# Design review: a minibinder against TraM

The target is the conjugal transfer protein TraM from Enterobacteriaceae.

Target sequence: MEREYFATDNGRLVRLAPTNQPAWSQNDAMAFGSQALATAFNLDFVHYRSQISSLSPRFSDEGFAGYVNALQASNILETIKKEKMNLTATTGAGVLVRQGQMSDGVWFWTFQYPVRMRLVGQTTSKPEQSFVFEITIQRVDPRLKPSGMEIRQMISRNAGPNS

Starting binder sequence: SEADTGPNSILGKMIRHLNNAAERARRILAELSKGEPSVEGLPDEERERQRAEQSKKRKESLLKRI

Computed backbone of the complex, before any changes:
Amino acid sequence: MEREYFATDNGRLVRLAPTNQPAWSQNDAMAFGSQALATAFNLDFVHYRSQISSLSPRFSDEGFAGYVNALQASNILETIKKEKMNLTATTGAGVLVRQGQMSDGVWFWTFQYPVRMRLVGQTTSKPEQSFVFEITIQRVDPRLKPSGMEIRQMISRNAGPNS
Amino acid sequence: SEADTGPNSILGKMIRHLNNAAERARRILAELSKGEPSVEGLPDEERERQRAEQSKKRKESLLKRI
């Protein structure tokens, strides 16, 4: 039986786990990525600011910046706002494609998820497109983030530009 | 049409920007890994508090743009 270590944080019990080890199950990490994708690309024209804001704790600073900048630079947020369109997505089951320690020693998992994505308007919709998203999740000190992990990098393999 | 489903579609452009940002971030991380960690300059608790505050400010700045 492996030992688990805990500490208190403002009177709450927090599991301590070194960031150089997986510590959480692969299924926990996979679900973390799936749940983040389910919000990241399901943005409605009324609540997209709060929907995006709710994701910030799930990302590293660099990962969140990449996500927000991609939405803004593509004009997708302008389209959602001005044309009253909703971004919708369905995410399939994930597959682990690699795991290990990053160069700084922090443990990571990389999963691939099939994602079908579409902009849906009030009377018309744009065509659905299929992508494979590759999500790299890294360990974080659970005292900083109770989930113990965050998305470091989100890309699309076999994306439109490279398909 | 290619404008609706190709690399120049809104979704295609989003993916391109996302991938470009990831590549830039990977390069920056590689440079940081070559340098010495700055853990000796501050206690671990104070360093983590400063990192958390900087992270909060960066994310708030990003959200103001949307």

All structures and binding effects here are computed, and would need experiments to confirm them.

## The target's strands and the contacts along both binder helices

The first candidate carries L11I and is predicted to bind far better than the starting design. In binder helix 1, L11 rests against the target's strand residues M117, Q129 and F131. Isoleucine keeps these partners and also reaches L87, R118 and L119. Both side chains are hydrophobic and equal in size, so the gain probably comes from shape, with branching nearer the backbone suiting this surface. L11I is carried forward.

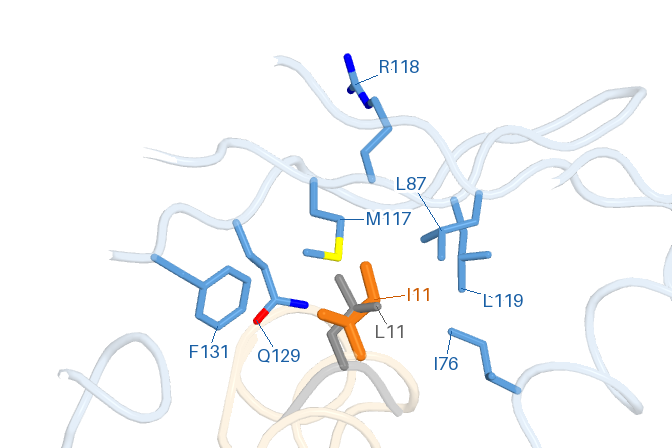
L11I among target residues including L87, M117, L119 and F131, with the old side chain gray, the new one orange and the target's residues blue. In every panel, a dashed line is a polar contact in that particular model; the text goes by what most predictions agree on, which may be fewer bonds.

Bearing L29S and S55M, the binder is expected to hold the target far less strongly than the best design so far. L29 in helix 1 lies against target D61, E62 and A65, whereas serine only grazes R152. In helix 2, methionine replaces the hydrogen bond from S55 to target D61 with packing against D61 and E62. Either loss could be responsible, and both mutations are dropped.

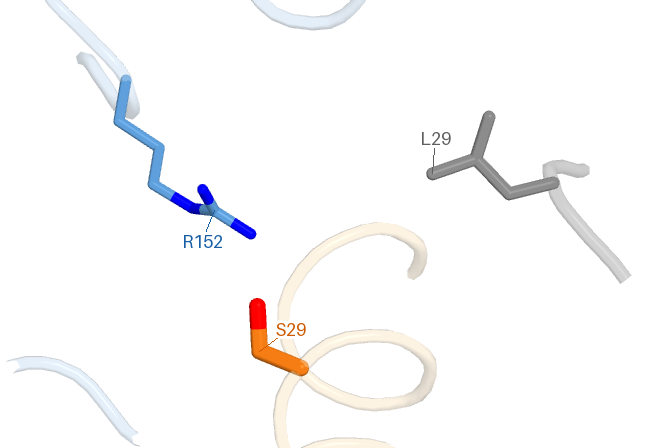
L29S near target R152, with the old binder laid onto the new pose.

The E48I and R65M variant binds better in the prediction. E48 in helix 2 hardly reaches target L144, while isoleucine settles against both R143 and L144, plausibly a better match for that loop's nonpolar atoms. M65 makes a backbone hydrogen bond to target Q72, which R65 only brushes. The credit cannot be divided, and both mutations join L11I.

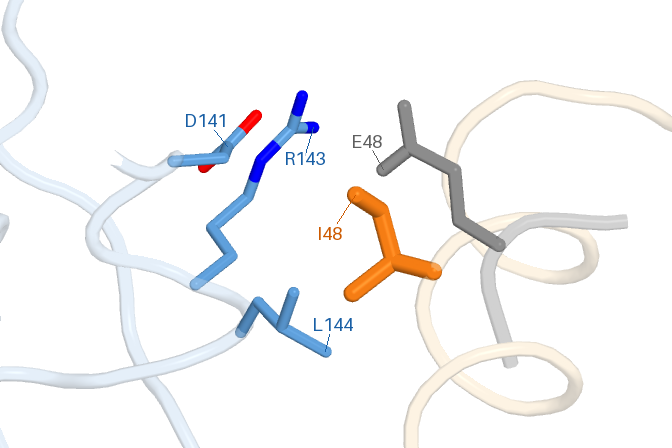
E48I beside the target loop residues D141, R143 and L144.

## The ends of the helices and the target's helical face

With I10P, predicted affinity stays about level with the best design so far. Proline touches target I76 and L119 just as isoleucine does, and is probably tolerated because it sits at the start of helix 1, where its ring disturbs little. Binder S9 loses a hydrogen bond to target Q129, while binder M14 gains contact with target L87. I10 stays.

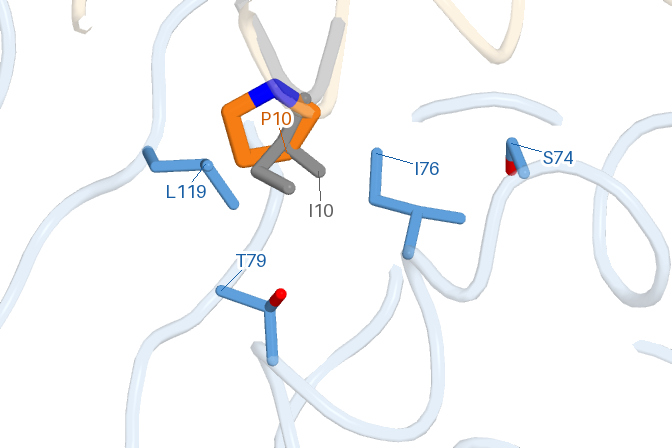
I10P with target S74, I76, T79 and L119.

Adding L18E and I66W should make binding far weaker. L18 in helix 1 covers target A70 and M154; glutamate brings a charge to this nonpolar area and touches I155 instead. The binder's terminal I66 fits against target I52 and L77, with a backbone hydrogen bond to R49, but tryptophan lies on V68 and Q72, perhaps because it is too bulky for the original site. The pose shifts, and neither mutation is kept.

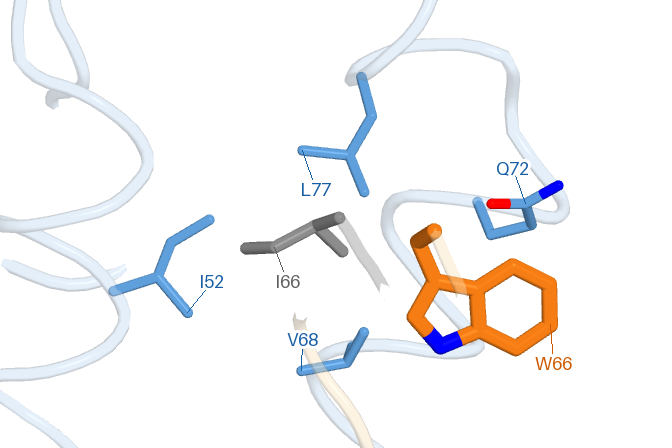
I66W with target I52, V68, Q72 and L77.

The candidate with R24P and R58D is computed to be far worse than the best design so far. Proline in helix 1 gives up the hydrogen bond and packing between R24 and target N69. In helix 2, R58 forms a salt bridge with target D61, while aspartate finds no lasting partner. Putting an acid near D61 is a plausible cost, though this pair alone cannot separate the effects. The candidate is set aside.

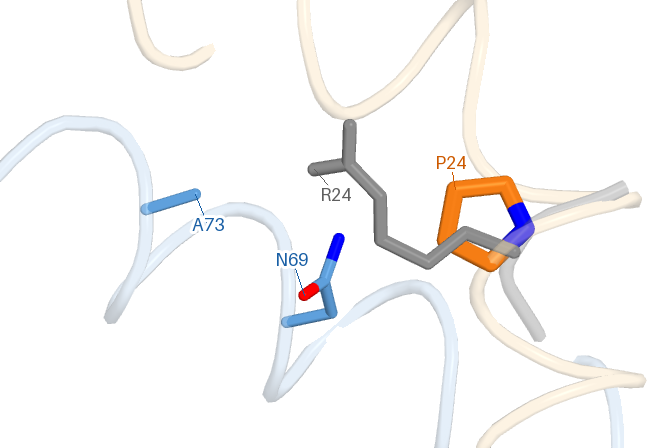
R24P near target N69 and A73.

Carrying I10T and R26E, the binder is predicted to bind far less strongly. Threonine still meets target I76 and L119, although it is more polar than isoleucine. R26 in helix 1 packs against target E62 and forms a salt bridge with it; glutamate pairs with target R152 instead. The new bridge apparently does not make up for the lost one, the polarity at position 10, or both. Neither mutation is retained.

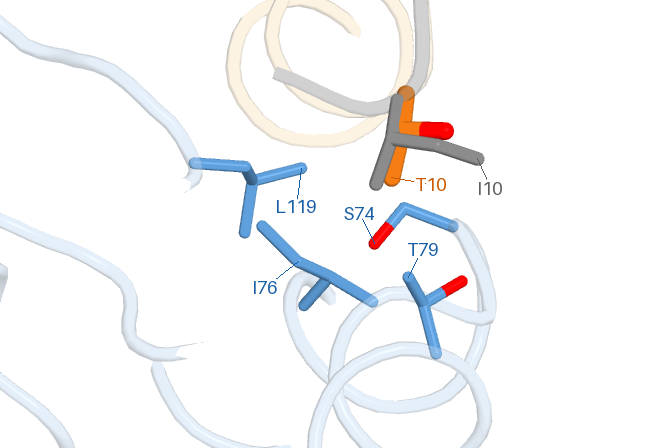
I10T beside target S74, I76, T79 and L119.

The R26N and I48N variant is also modelled as binding far worse, and is dropped. Binder N26 hydrogen-bonds to target Q153 in place of the bridge to E62. Binder N48 hydrogen-bonds to target D141 in place of the packing against R143 and L144. These hydrogen bonds seem a poor exchange, possibly because water can already satisfy such polar groups.

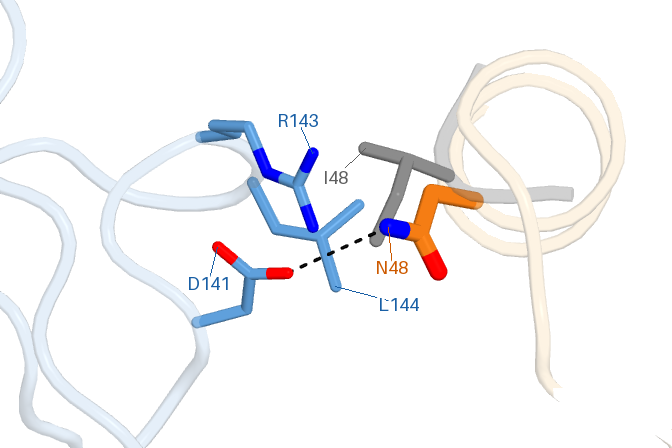
I48N with target D141, R143 and L144.

For A25E with L62G, predicted affinity falls far below that of the best design so far. The small A25 in helix 1 sits against target A65, whereas glutamate bridges to target R152, and the pose shifts. Glycine removes the packing of binder L62 against target F64 and A65, and may also loosen helix 2. Both original residues stay.

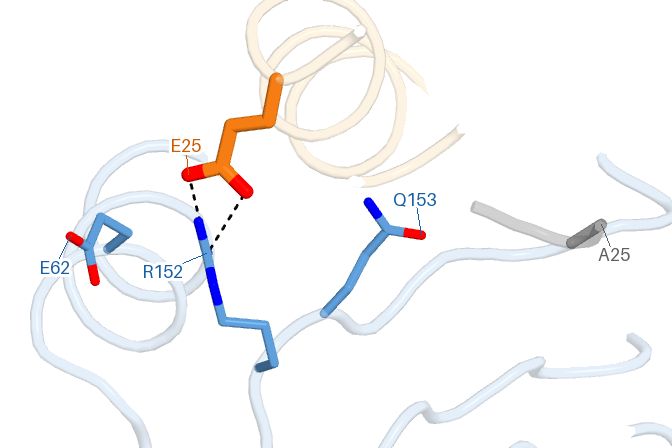
A25E near target E62, R152 and Q153, with the old binder laid onto the new pose.

Introducing I10V and H17R should leave binding about the same. The shorter valine holds target I76 but no longer reaches L119. Further along helix 1, arginine preserves the histidine's contacts with target A70 and A73 and loses S74. This edge of the interface seems to allow some variation, but the best design so far is unchanged.

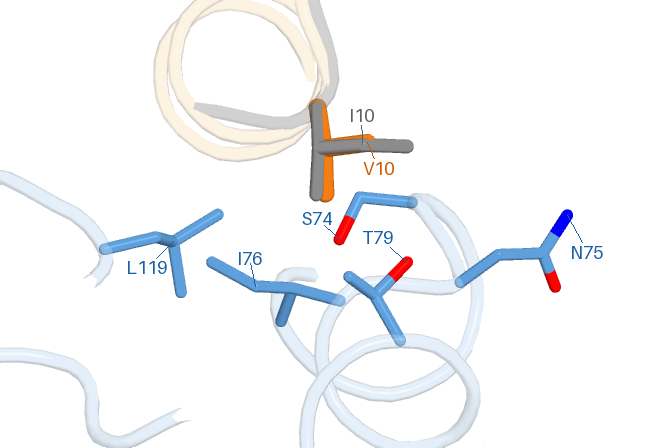
I10V among target residues including I76, T79 and L119.

## The surface around target D61 and N69

Set against the best design so far, K59S with I66Y is predicted to be worse. K59 in helix 2 forms a salt bridge with target D61, hydrogen-bonds to the backbone of S56 and F59, and packs along S56, D61 and F64. Serine retains only the F64 contact. Binder Y66, like the earlier tryptophan, leaves target R49, I52 and L77 for V68 and Q72, here adding a hydrogen bond to N69. Both changes may contribute, and neither is kept.

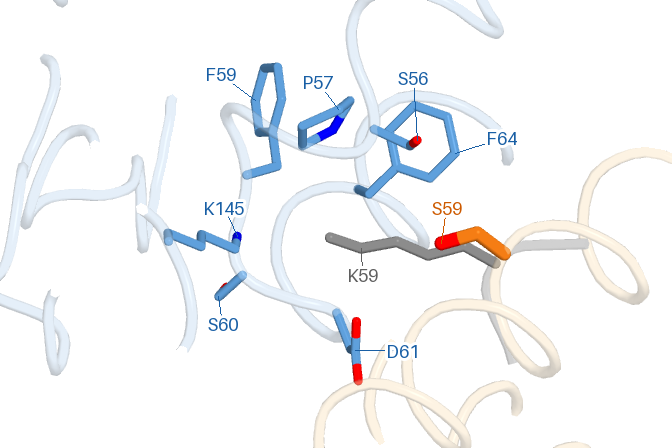
K59S with target residues including S56, F59, D61 and F64.

With M14L and R24S, the binder is expected to bind with roughly unchanged strength. Leucine in helix 1 keeps the methionine's contacts with target F41, A70 and L71, but not I76 or M117. Serine gives up the hydrogen bond from R24 to target N69, which suggests that this bond matters little. The pair is not carried forward.

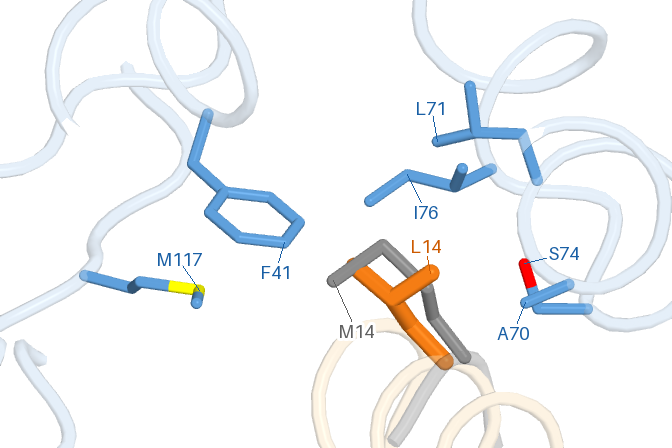
M14L among target residues including F41, A70, L71, I76 and M117.

The R24P and R51L variant is predicted to bind better and becomes the best design so far. The contacts do not explain why: proline loses the hydrogen bond to target N69, and position 51 in helix 2 only skims target L144 as either arginine or leucine. Since P24 is acceptable here, R58D becomes the likelier cause of the earlier loss when it was paired with R24P.

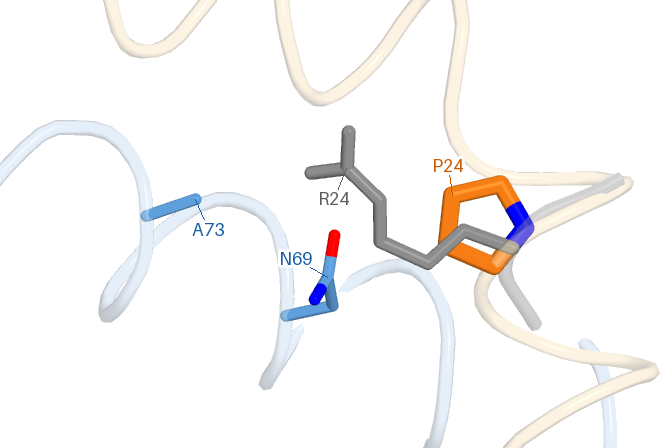
R24P beside target N69 and A73.

After L29F and L51S, computed affinity is lower than in the best design so far. Phenylalanine maintains the contacts of L29 with target D61 and E62 but loses A65, while serine, like L51, scarcely meets target L144. The ring may fit less well, or serine may support helix 2 less well than leucine does. Both leucines stay.

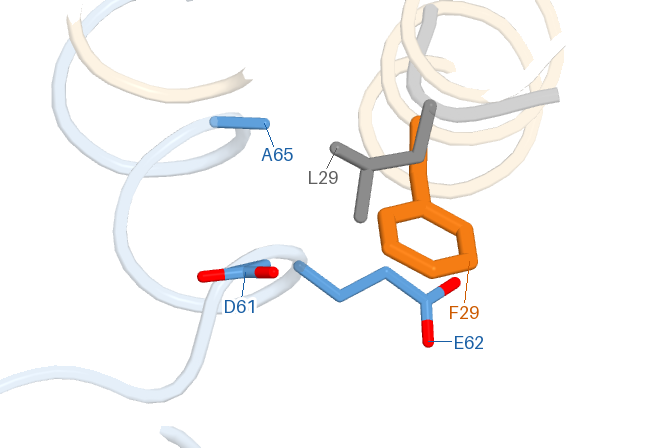
L29F against target D61, E62 and A65.

Adding K59Y should weaken binding greatly. Tyrosine preserves the hydrogen bonds to the backbone of target S56 and F59, along with the packing against S56, D61 and F64, but the salt bridge to D61 becomes a neutral hydrogen bond. This single mutation points to the lysine's charge as important despite the nearby target K145, a reading that also fits the K59S candidate. K59 is retained.

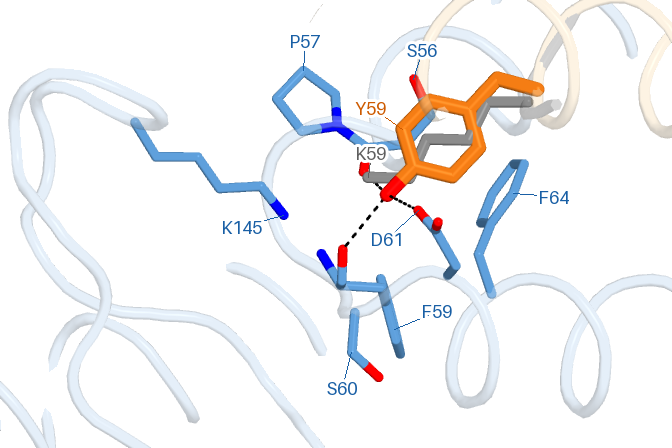
K59Y with target residues including S56, F59, D61, F64 and K145.

## The binding face of helix 1

The candidate combining I15V and A21R is modelled as worse than the best design so far. Binder I15 spans the target's strand residues F131, F133 and S156, while valine reaches only F131. Binder A21 sits close against target G66, where arginine makes no stable contact. One replacement may be too short and the other too long, and neither is adopted.

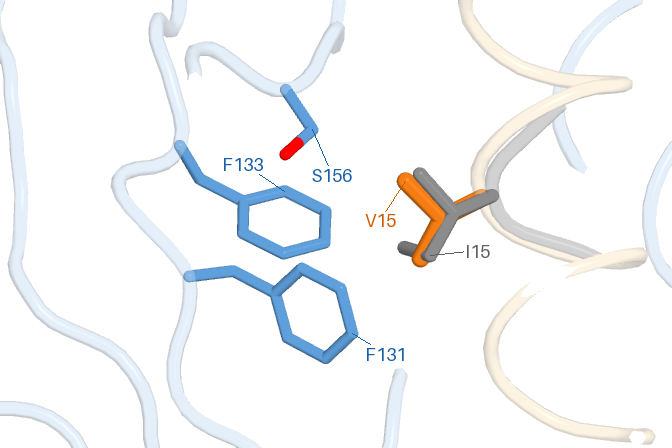
I15V over target F131, F133 and S156.

Bearing K13R and A25S, the binder is predicted to bind far less strongly. Arginine keeps the lysine's contact with target S74 and adds a hydrogen bond to its backbone. Serine loses the alanine's packing against target A65 and only brushes E62 and Q153, while binder R26 loses its salt bridge to E62. Disruption around position 25 would fit the A25E candidate too, though neither isolates it. The pair is dropped.

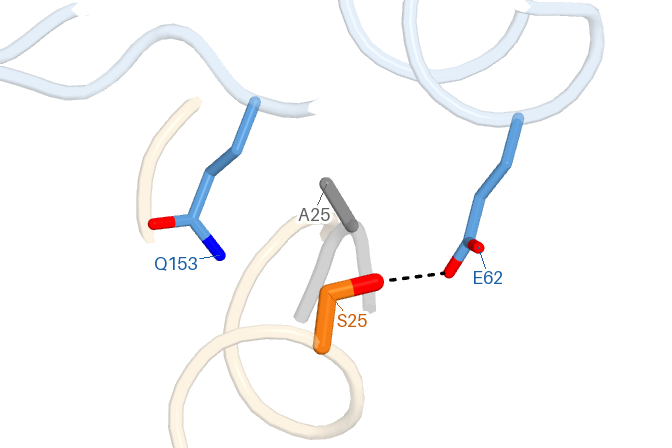
A25S near target E62 and Q153.

## The interface as a whole

The best design overall carries L11I, R24P, E48I, R51L and R65M. It is predicted to bind far better than the start, and its interface is modelled with confidence.

Final binder sequence: SEADTGPNSIIGKMIRHLNNAAEPARRILAELSKGEPSVEGLPDEERIRQLAEQSKKRKESLLKMI

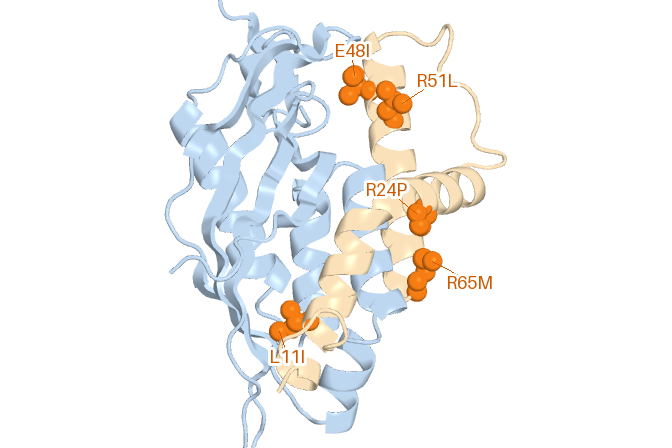
The whole final complex, with the target pale blue, the binder pale orange and the side chains that differ from the start as orange spheres.

The clearest preferences come from single mutations. The predictions favor isoleucine at binder position 11, against target L87, M117, L119 and F131, and lysine at position 59, paired with target D61 and the neighboring backbone.

Most other preferences rest on paired mutations and are less certain. On helix 1, the predictions favor hydrophobic I15 and L18 against the target's strands, small alanines at 21 and 25 facing target G66 and A65, and leucine at 29. Further along the binder, they favor aliphatic side chains: I48 at target R143 and L144, L62 at target F64 and A65, and I66 at target I52 and L77. Binder R26 and R58 supply positive charge for target E62 and D61, and binder S55 adds a hydrogen bond to D61.

There appears to be room for proline or valine at binder position 10, leucine at 14, arginine at 17, and serine or proline at 24. The predictions argue against removing the positive charges facing target D61 and E62, replacing the close-fitting alanines with larger polar residues, putting an aromatic ring at position 66, or trading nonpolar packing for a new hydrogen bond or salt bridge.